User: The target is the chaperone NapD.

Target sequence: MSLNEVHISSLIVHCAPEHLATIKSQIEEIDNAEIYGESPEGKIVVVMETENQGFITDNIEVINNLPNVLSTVLVYHQIETELDENESQNKNTGTQHSQTEGEV

Starting nanobody, numbered sequentially along the chain: QVQLQESGGGLVQAGGSLRLSCAASGSISRLSRAGWYRQAPGKEREFVAGITRIGSTKYADSVKGRFTISRDNAKNTVYLQMNSLKPEDTAVYYCAVRVLHVLNDLGGEIDEYLYWGQGTQVTVSS

Predicted structure:
């Protein structure tokens, strides 16, 4: 028996610096998206955890349509299924994934 | 650098209840999916319950309807409410959590790690 798959993704949102605060507030209204970083130059790091790729595409479309968003770039996408049965025998084991996958 | 603190195990009579907690602390950007596993003497570790960050749950058939997994994302804590306990539920219970580290300096890349707790004993007497 296993959990449903989950898509973990990271999106970079670009805007002019004067619009950062407003755009962050609007992104925070998206249920399955969270902000994990920003730069003063107008970059916002958004992490999404969704049930499928369609929800990722939907969220990107919503964000692209926000006023004053200049661009969005999907920079990370991994599919997680279940905690691996083999991993149940390992303690304190880290798992690292490639972060250079994915396109919008 | 991530620590898991499991609590809530112990000895209980059949039909009783226990609530297990697994609190994650340390250098954490985000907890992703989490779960509880158990291992009885002489048996392989088996899945008990799992939960995604967005709240989707799954249960082993042997515990469905009696156990409830939940989480508090603000506290980085996962819970297992165990009701109607039976002697066959006797085992060491382990929490497992997948921790994400968001690498803002590397353009939003994510490092992912799986952590296991040390286990907490649950003993159900008849």
């Amino acid at each position: 028996m296993s959990l449903n798959e989950v898509h973990i993704s990271s999106l970079i949102v670009h805007c002019a610096p004067e619009h950062l605060a407003t755009i962050k507030s609007q992104i925070e209204e998206i249920d399955n998206a969270e902000i994990y970083g920003e730069s003063p130059e107008g970059k916002i790091v958004v992490v999404m955890e969704t049930e499928n790729q369609g929800f990722i595409t939907d969220n990107i479309e919503v964000i692209n349509n926000l006023p004053n968003v200049l661009s969005t770039v999907l920079v990370y996408h991994q599919i997680e299924t279940e905690l691996d049965e083999n991993e149940s025998q390992n303690k304190n084991t880290g798992t690292q994934h490639s972060q250079t996958e994915g396109e919008v | 650098q991530v620590q898991l603190q499991e609590s809530g195990g112990g000895l209980v009579q059949a039909g009783g209840s226990l609530r297990l907690s697994c609190a994650a602390s340390g250098s954490i950007s985000r907890l992703s999916r989490a779960g509880w596993y158990r291992q009885a003497p002489g048996k392989e570790r088996e899945f008990v319950a799992g939960i995604t960050r967005i709240g989707s749950t799954k249960y082993a058939d042997s515990v469905k309807g009696r156990f409830t997994i939940s989480r508090d994302n603000a506290k980085n804590t996962v819970y297992l409410q165990m009701n109607s306990l039976k002697p066959e539920d006797t085992a060491v219970y382990y929490c497992a959590v997948r921790v994400l580290h968001v690498l803002n300096d590397l353009g939003g890349e994510i490092d992912e790690y799986l952590y296991w707790g040390q286990g907490t004993q649950v003993t159900v007497s008849s």

Model: All structures and outcomes here are computed predictions, with no experimental measurement behind them.

User: The first step makes R33K and L100K in the binder. What happens?

Model: R33 in CDR1 hydrogen-bonds to the backbone of target N4, E80 and T81 and lies against V6, E80, E82 and L83. L100 in CDR3 rests on target I8. The pair ranks worse, so the starting sequence remains the working design. No reliable pose emerges. Lysine may fail to reproduce arginine's spread of hydrogen bonds, or a charge may sit badly on the nonpolar I8.

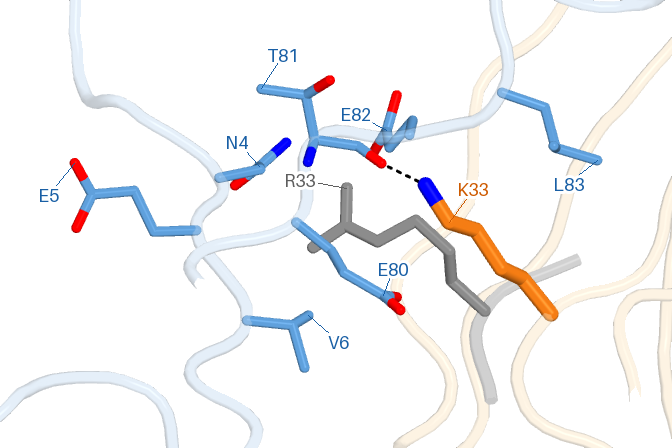
R33K near target N4, V6 and E80 to L83, with the old side chain gray, the new one orange and target residues blue. Only one of the repeated predictions is pictured each time, with dashes for its possible hydrogen bonds; the discussion ignores those that don't recur across predictions.

User: What about G107S?

Model: G107 in CDR3 only grazes target I12 and V75. Computed binding goes up, and G107S joins the working design. Serine touches those residues just as lightly, but the pose shifts and binder L106 gains contact with target G37 and V45. The benefit may come from how serine shapes the loop.

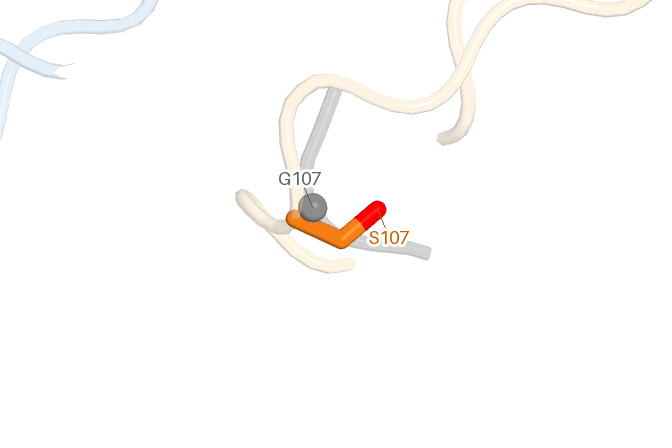
G107S, with no target residue close enough to be drawn.

User: How does L114W do?

Model: L114 in CDR3 brushes target L83, E87 and S98 to T100. This edit ranks worse and is dropped. Tryptophan finds no stable partner. In the shifted pose, binder R98 gains a salt bridge to target E49, while binder R30 loses its own, along with its hydrogen bond to Y36 and contact with V47. The larger ring probably disturbs the fit indirectly.

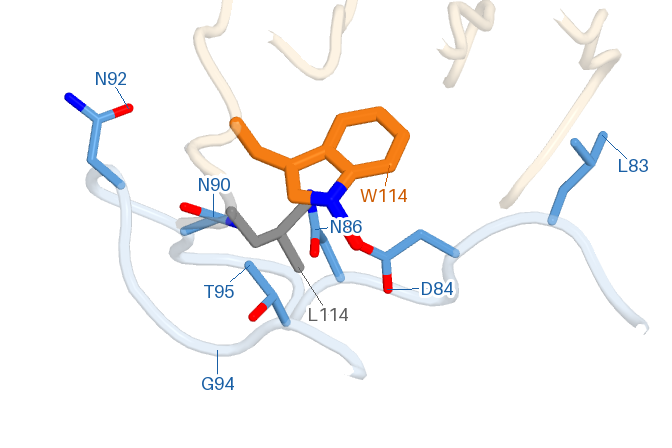
L114W with target L83, D84, N86, N90, N92, G94 and T95.

User: And S32R?

Model: S32 in CDR1 hydrogen-bonds to target E49. Computed binding goes down sharply, so serine stays. The complex cannot be modelled with confidence. A positive charge looks attractive beside a glutamate, but there may be room here only for a short side chain.

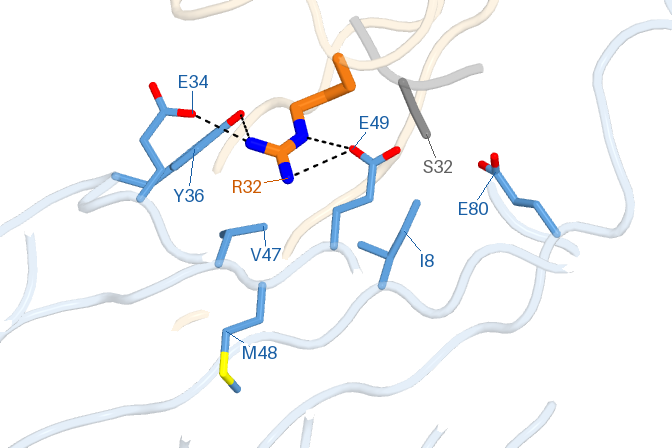
S32R among target I8, E34, Y36, V47, E49 and E80.

User: What does L106Y change?

Model: L106 in CDR3 nestles against target G37, E38, S39, K43 and V45, and its backbone hydrogen-bonds to K43. The ranking is about the same, and the working design keeps leucine. Tyrosine still covers E38, S39 and V45 and hydrogen-bonds to the E38 backbone. As the pose moves, binder R33 gains a salt bridge to target E82 and binder S32 loses its bond to target E49, so gains and losses may cancel.

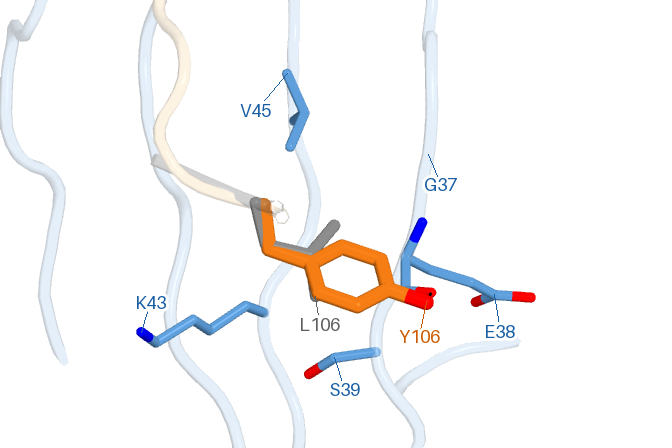
L106Y beside target G37, E38, S39, K43 and V45.

User: Suppose R30H and I110P are made together.

Model: R30 in CDR1 forms salt bridges with target E34 and E49, hydrogen-bonds to Y36, and lies across Y36 and V47. I110 in CDR3 sits on target V47 and Y76. The result ranks far worse and is discarded, with no dependable pose to inspect. Histidine is shorter and mostly neutral, so it is unlikely to span both glutamates, while proline may distort CDR3. Either could be responsible.

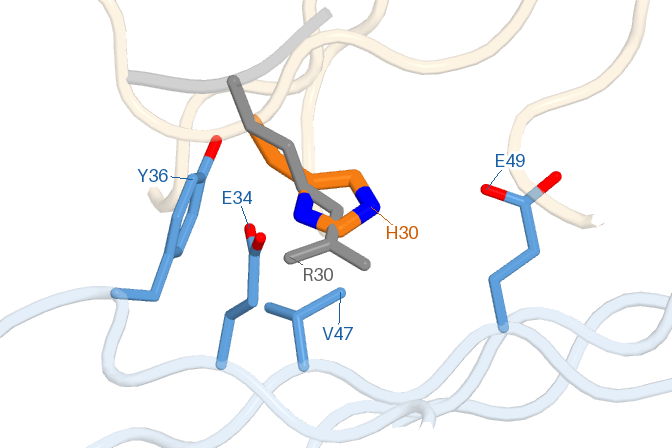
R30H with target E34, Y36, V47 and E49.

User: How about S29D?

Model: S29 in CDR1 makes only glancing contact with target Y36. Computed binding is essentially unchanged, and the edit is not carried forward. Aspartate touches Y36 just as faintly, which suggests that this position is peripheral enough to tolerate a small acidic side chain, even against an acidic target.

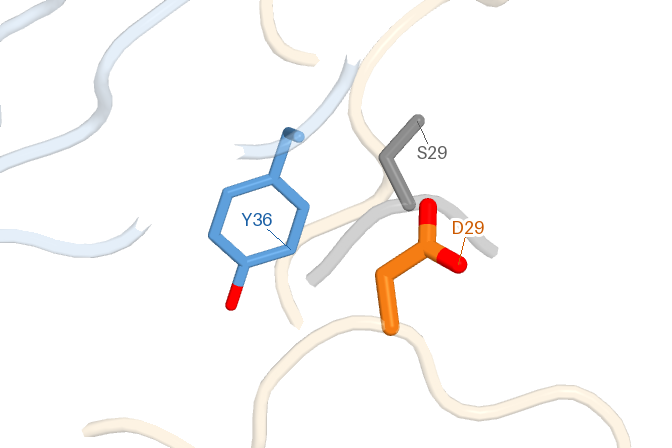
S29D next to target Y36.

User: What comes of R30F with I110Y?

Model: Binder R30 still bridges target E34 and E49 over Y36 and V47, and binder I110 still meets V47 and Y76. Computed binding goes down steeply, so neither edit is kept. The pose is too uncertain to assign contacts. Phenylalanine could in principle stack on Y36, but it cannot form salt bridges, and tyrosine may be too bulky at 110. This step does not separate the two effects.

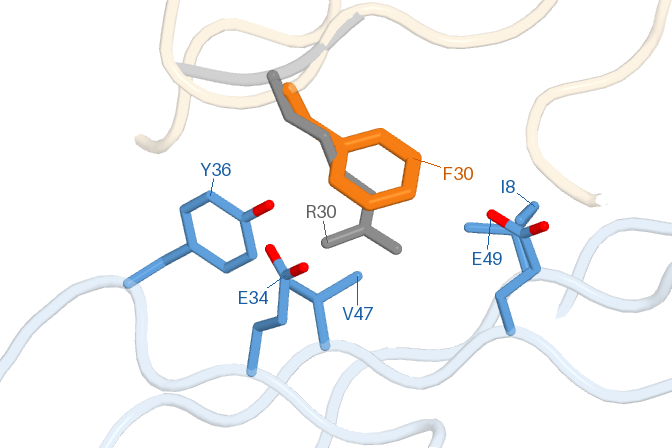
R30F with target I8, E34, Y36, V47 and E49.

User: And K58R with Y113E?

Model: K58 in CDR2 leans on target E82 and forms a salt bridge with it, while Y113 in CDR3 has no lasting target contact. This pair ranks far better, and both edits enter the working design. R58 lies against target L3, E82 and D84 and forms a salt bridge with E85. E113 has no consistent partner, but framework residues R45 and W116 gain contact with target S88 and E87, respectively. Arginine's broad charged group plausibly suits this acidic stretch, though the gain cannot be assigned to either edit alone.

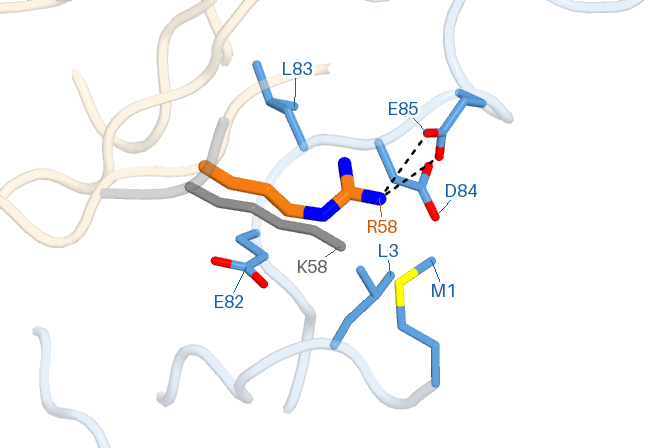
K58R with target M1, L3 and E82 to E85.

User: What happens with R58N and I110Y?

Model: Binder R58 reaches target L3, E82, D84 and E85, and binder I110 covers V47 and Y76. The design ranks far worse and is set aside. N58 touches only target N4. Y110 keeps Y76 but trades V47 for I8, hydrogen-bonding to its backbone. The pose shifts, and binder S32 loses its bond to target E49. Both the missing charge at 58 and the extra bulk at 110 could contribute.

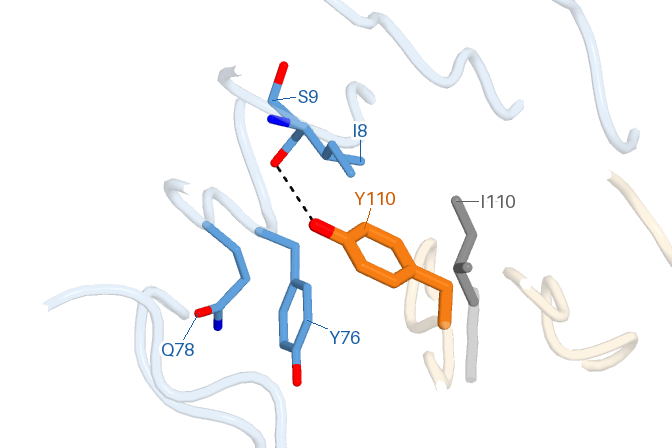
I110Y, with the old binder laid onto the new pose, near target I8, S9, Y76 and Q78.

User: What does R30S do on its own?

Model: Binder R30 pairs with target E34 and E49 and contacts Y36 and V47. Computed binding goes down by a large margin, so arginine stays. Serine keeps a hydrogen bond to Y36 but loses the salt bridges and the packing, and binder V102 comes off target V47 as the pose changes. This single edit suggests that arginine's charge and reach matter well beyond that hydrogen bond.

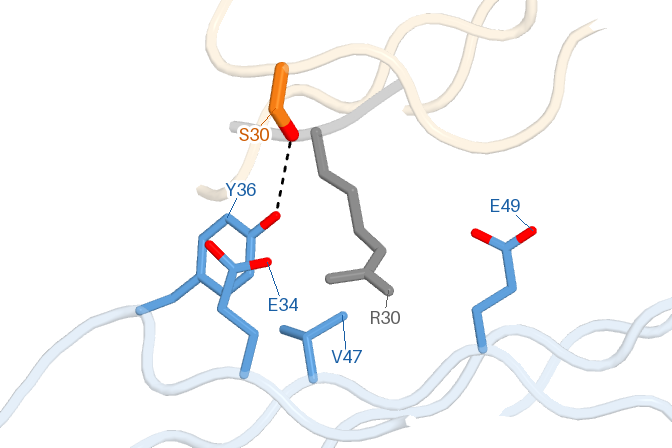
R30S with target E34, Y36, V47 and E49.

User: And S107F?

Model: Binder S107 only skims target I12 and V75. With phenylalanine the design ranks far worse, and serine is retained. The ring gains no real grip on those nonpolar residues. Meanwhile, binder L106 loses target G37, binder V102 loses V47, and binder R30 loses its hydrogen bond to Y36. A bulky residue here probably unsettles the loop.

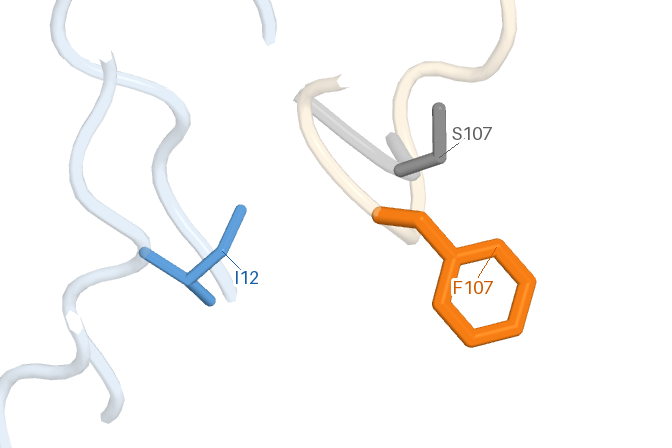
S107F near target I12.

User: How do G108V and E113Q fare?

Model: In CDR3, the G108 backbone hydrogen-bonds to target S10, while E113 has no regular contact. Computed binding goes down heavily, and both edits are dropped. No trustworthy pose is available. Branched valine may crowd the close backbone approach that glycine allows, although removing the charge at 113 could also matter.

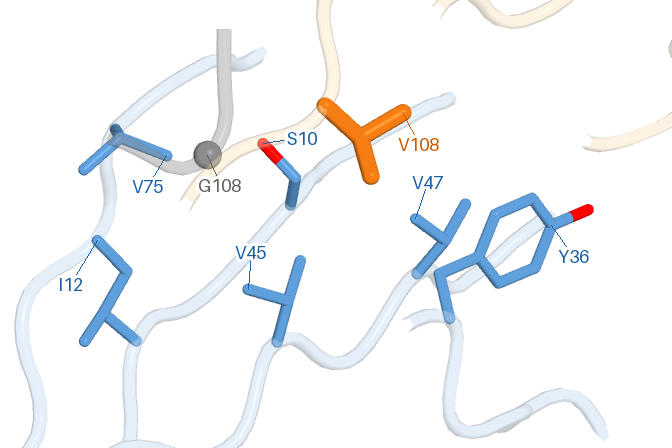
G108V among target S10, I12, Y36, V45, V47 and V75.

User: What about R58I?

Model: Binder R58 rests on target L3, E82 and D84 and pairs with E85. The edit ranks far worse, leaving arginine in place. Isoleucine retains only L3, and in the altered pose the salt bridge to target E80 passes from binder R33 to R98. Position 58 appears to need a long, positive side chain, though this does not show how much K58R contributes to the earlier gain.

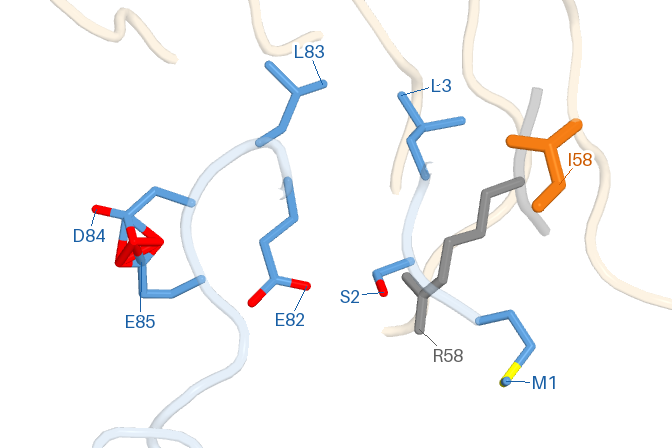
R58I with target M1 to L3 and E82 to E85.

User: What follows from S29K with I54M?

Model: In the current working design, S29 lies against target Y36, and I54 in CDR2 against target E51. Computed binding goes down a long way, so neither edit is adopted. K29 still meets Y36, and M54 spreads over target E49, T50 and E51. However, the pose moves, costing the hydrogen bonds from binder R30 to target Y36 and from the binder R45 backbone to target S88. Either longer side chain may displace more useful interactions.

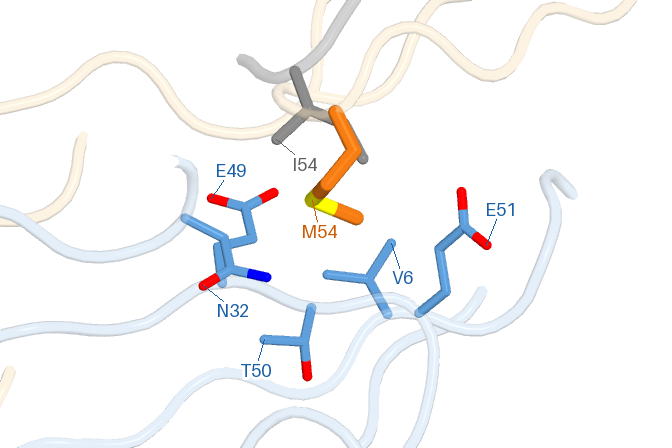
I54M with target V6, N32, E49, T50 and E51.

User: How does G35F turn out?

Model: G35 in CDR1 scarcely reaches target L83. The variant ranks worse, and glycine stays. Phenylalanine does press against target E82 and L83, but the binder resettles: its R33 loses L83, its Y37 loses a hydrogen bond to the target D84 backbone, and its S29 leaves target Y36. Filling this space seems to cost the neighbours more than it adds.

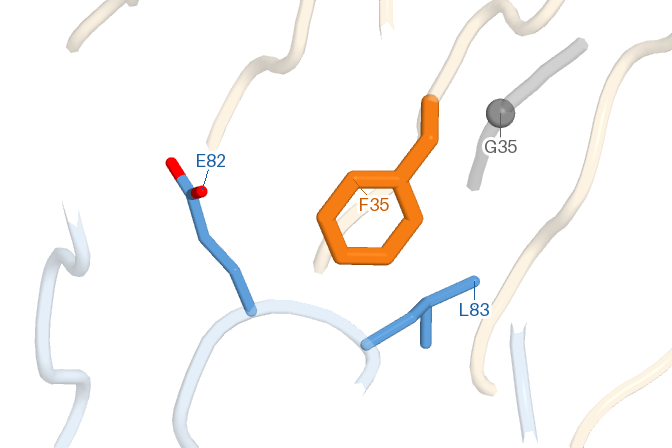
G35F beside target E82 and L83.

User: What does G108Y do?

Model: Binder G108 makes a backbone hydrogen bond to target S10. The design ranks far worse, so the working design keeps glycine. Without a credible pose, there are no contacts to explain the result. Together with the valine step, though, this single edit suggests that the loop needs glycine's small size or flexibility here.

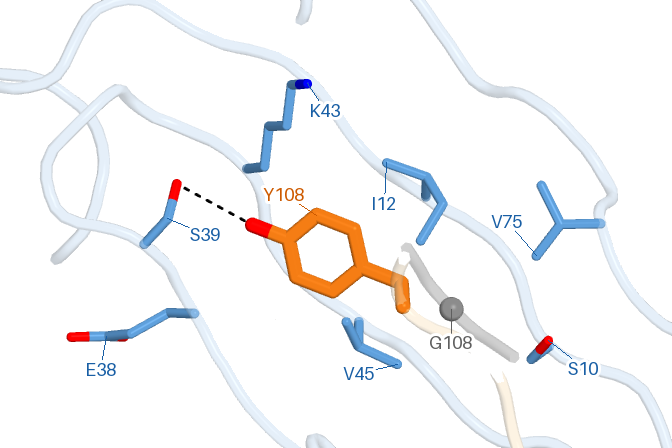
G108Y among target S10, I12, E38, S39, K43, V45 and V75.

User: And R33V with T52L?

Model: Binder R33 now contacts target V6, E80 and L83, with a salt bridge to E80 and a hydrogen bond to the T81 backbone. T52 in CDR2 lightly touches target V6 and E82. Computed binding goes down, and the working design is unchanged. V33 keeps only L83, while L52 settles against target V6, E51 and E82. The added packing may not repay the loss of arginine's polar bonds, but neither edit is tested alone.

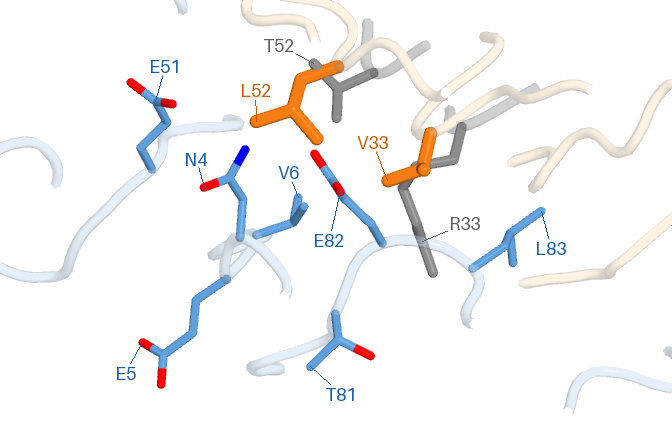
R33V and T52L with target N4 to V6, E51 and T81 to L83.

User: Which design ranks highest overall?

Model: The working design, carrying G107S, K58R and Y113E. It ranks far better than the start, and its interface is predicted with moderate confidence.

Final sequence: QVQLQESGGGLVQAGGSLRLSCAASGSISRLSRAGWYRQAPGKEREFVAGITRIGSTRYADSVKGRFTISRDNAKNTVYLQMNSLKPEDTAVYYCAVRVLHVLNDLSGEIDEELYWGQGTQVTVSS

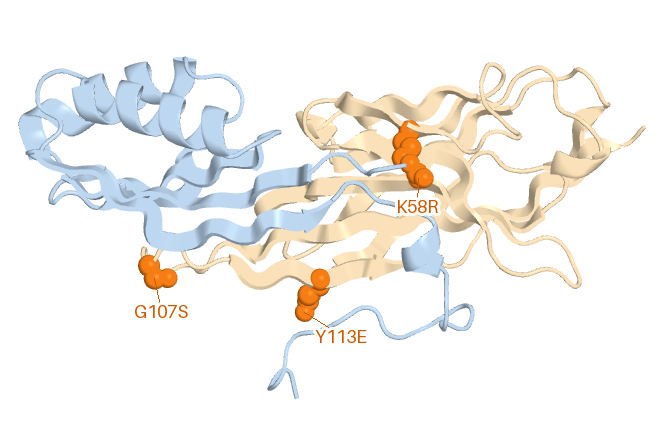
The whole final complex, with the target pale blue, the binder pale orange and the side chains that differ from the start as orange spheres.

User: What does NapD want from a binder?

Model: The predictions favor arginines that reach its acidic residues: binder R30 on target E34 and E49, binder R58 on target E85 and, less certainly, binder R33 on target E80. They also favor keeping a short polar residue at binder 32, beside target E49.

In CDR3, medium-sized nonpolar side chains carry the modelled packing: L100 on target I8, V102 on Y36 and V47, L106 on V45 and its neighbours, and I110 on V47 and Y76. Tyrosine is tolerated at 106, but the next two positions do best when small, with serine at 107 and glycine at 108. Binder E113 is worth retaining, although its own contribution is unresolved.

The predictions argue against removing the positive charge at binder 30 or 58, and against adding bulk at 32, 35, 107, 108 or 114. A larger side chain can touch more of the target and still rank worse, apparently by dislodging contacts elsewhere.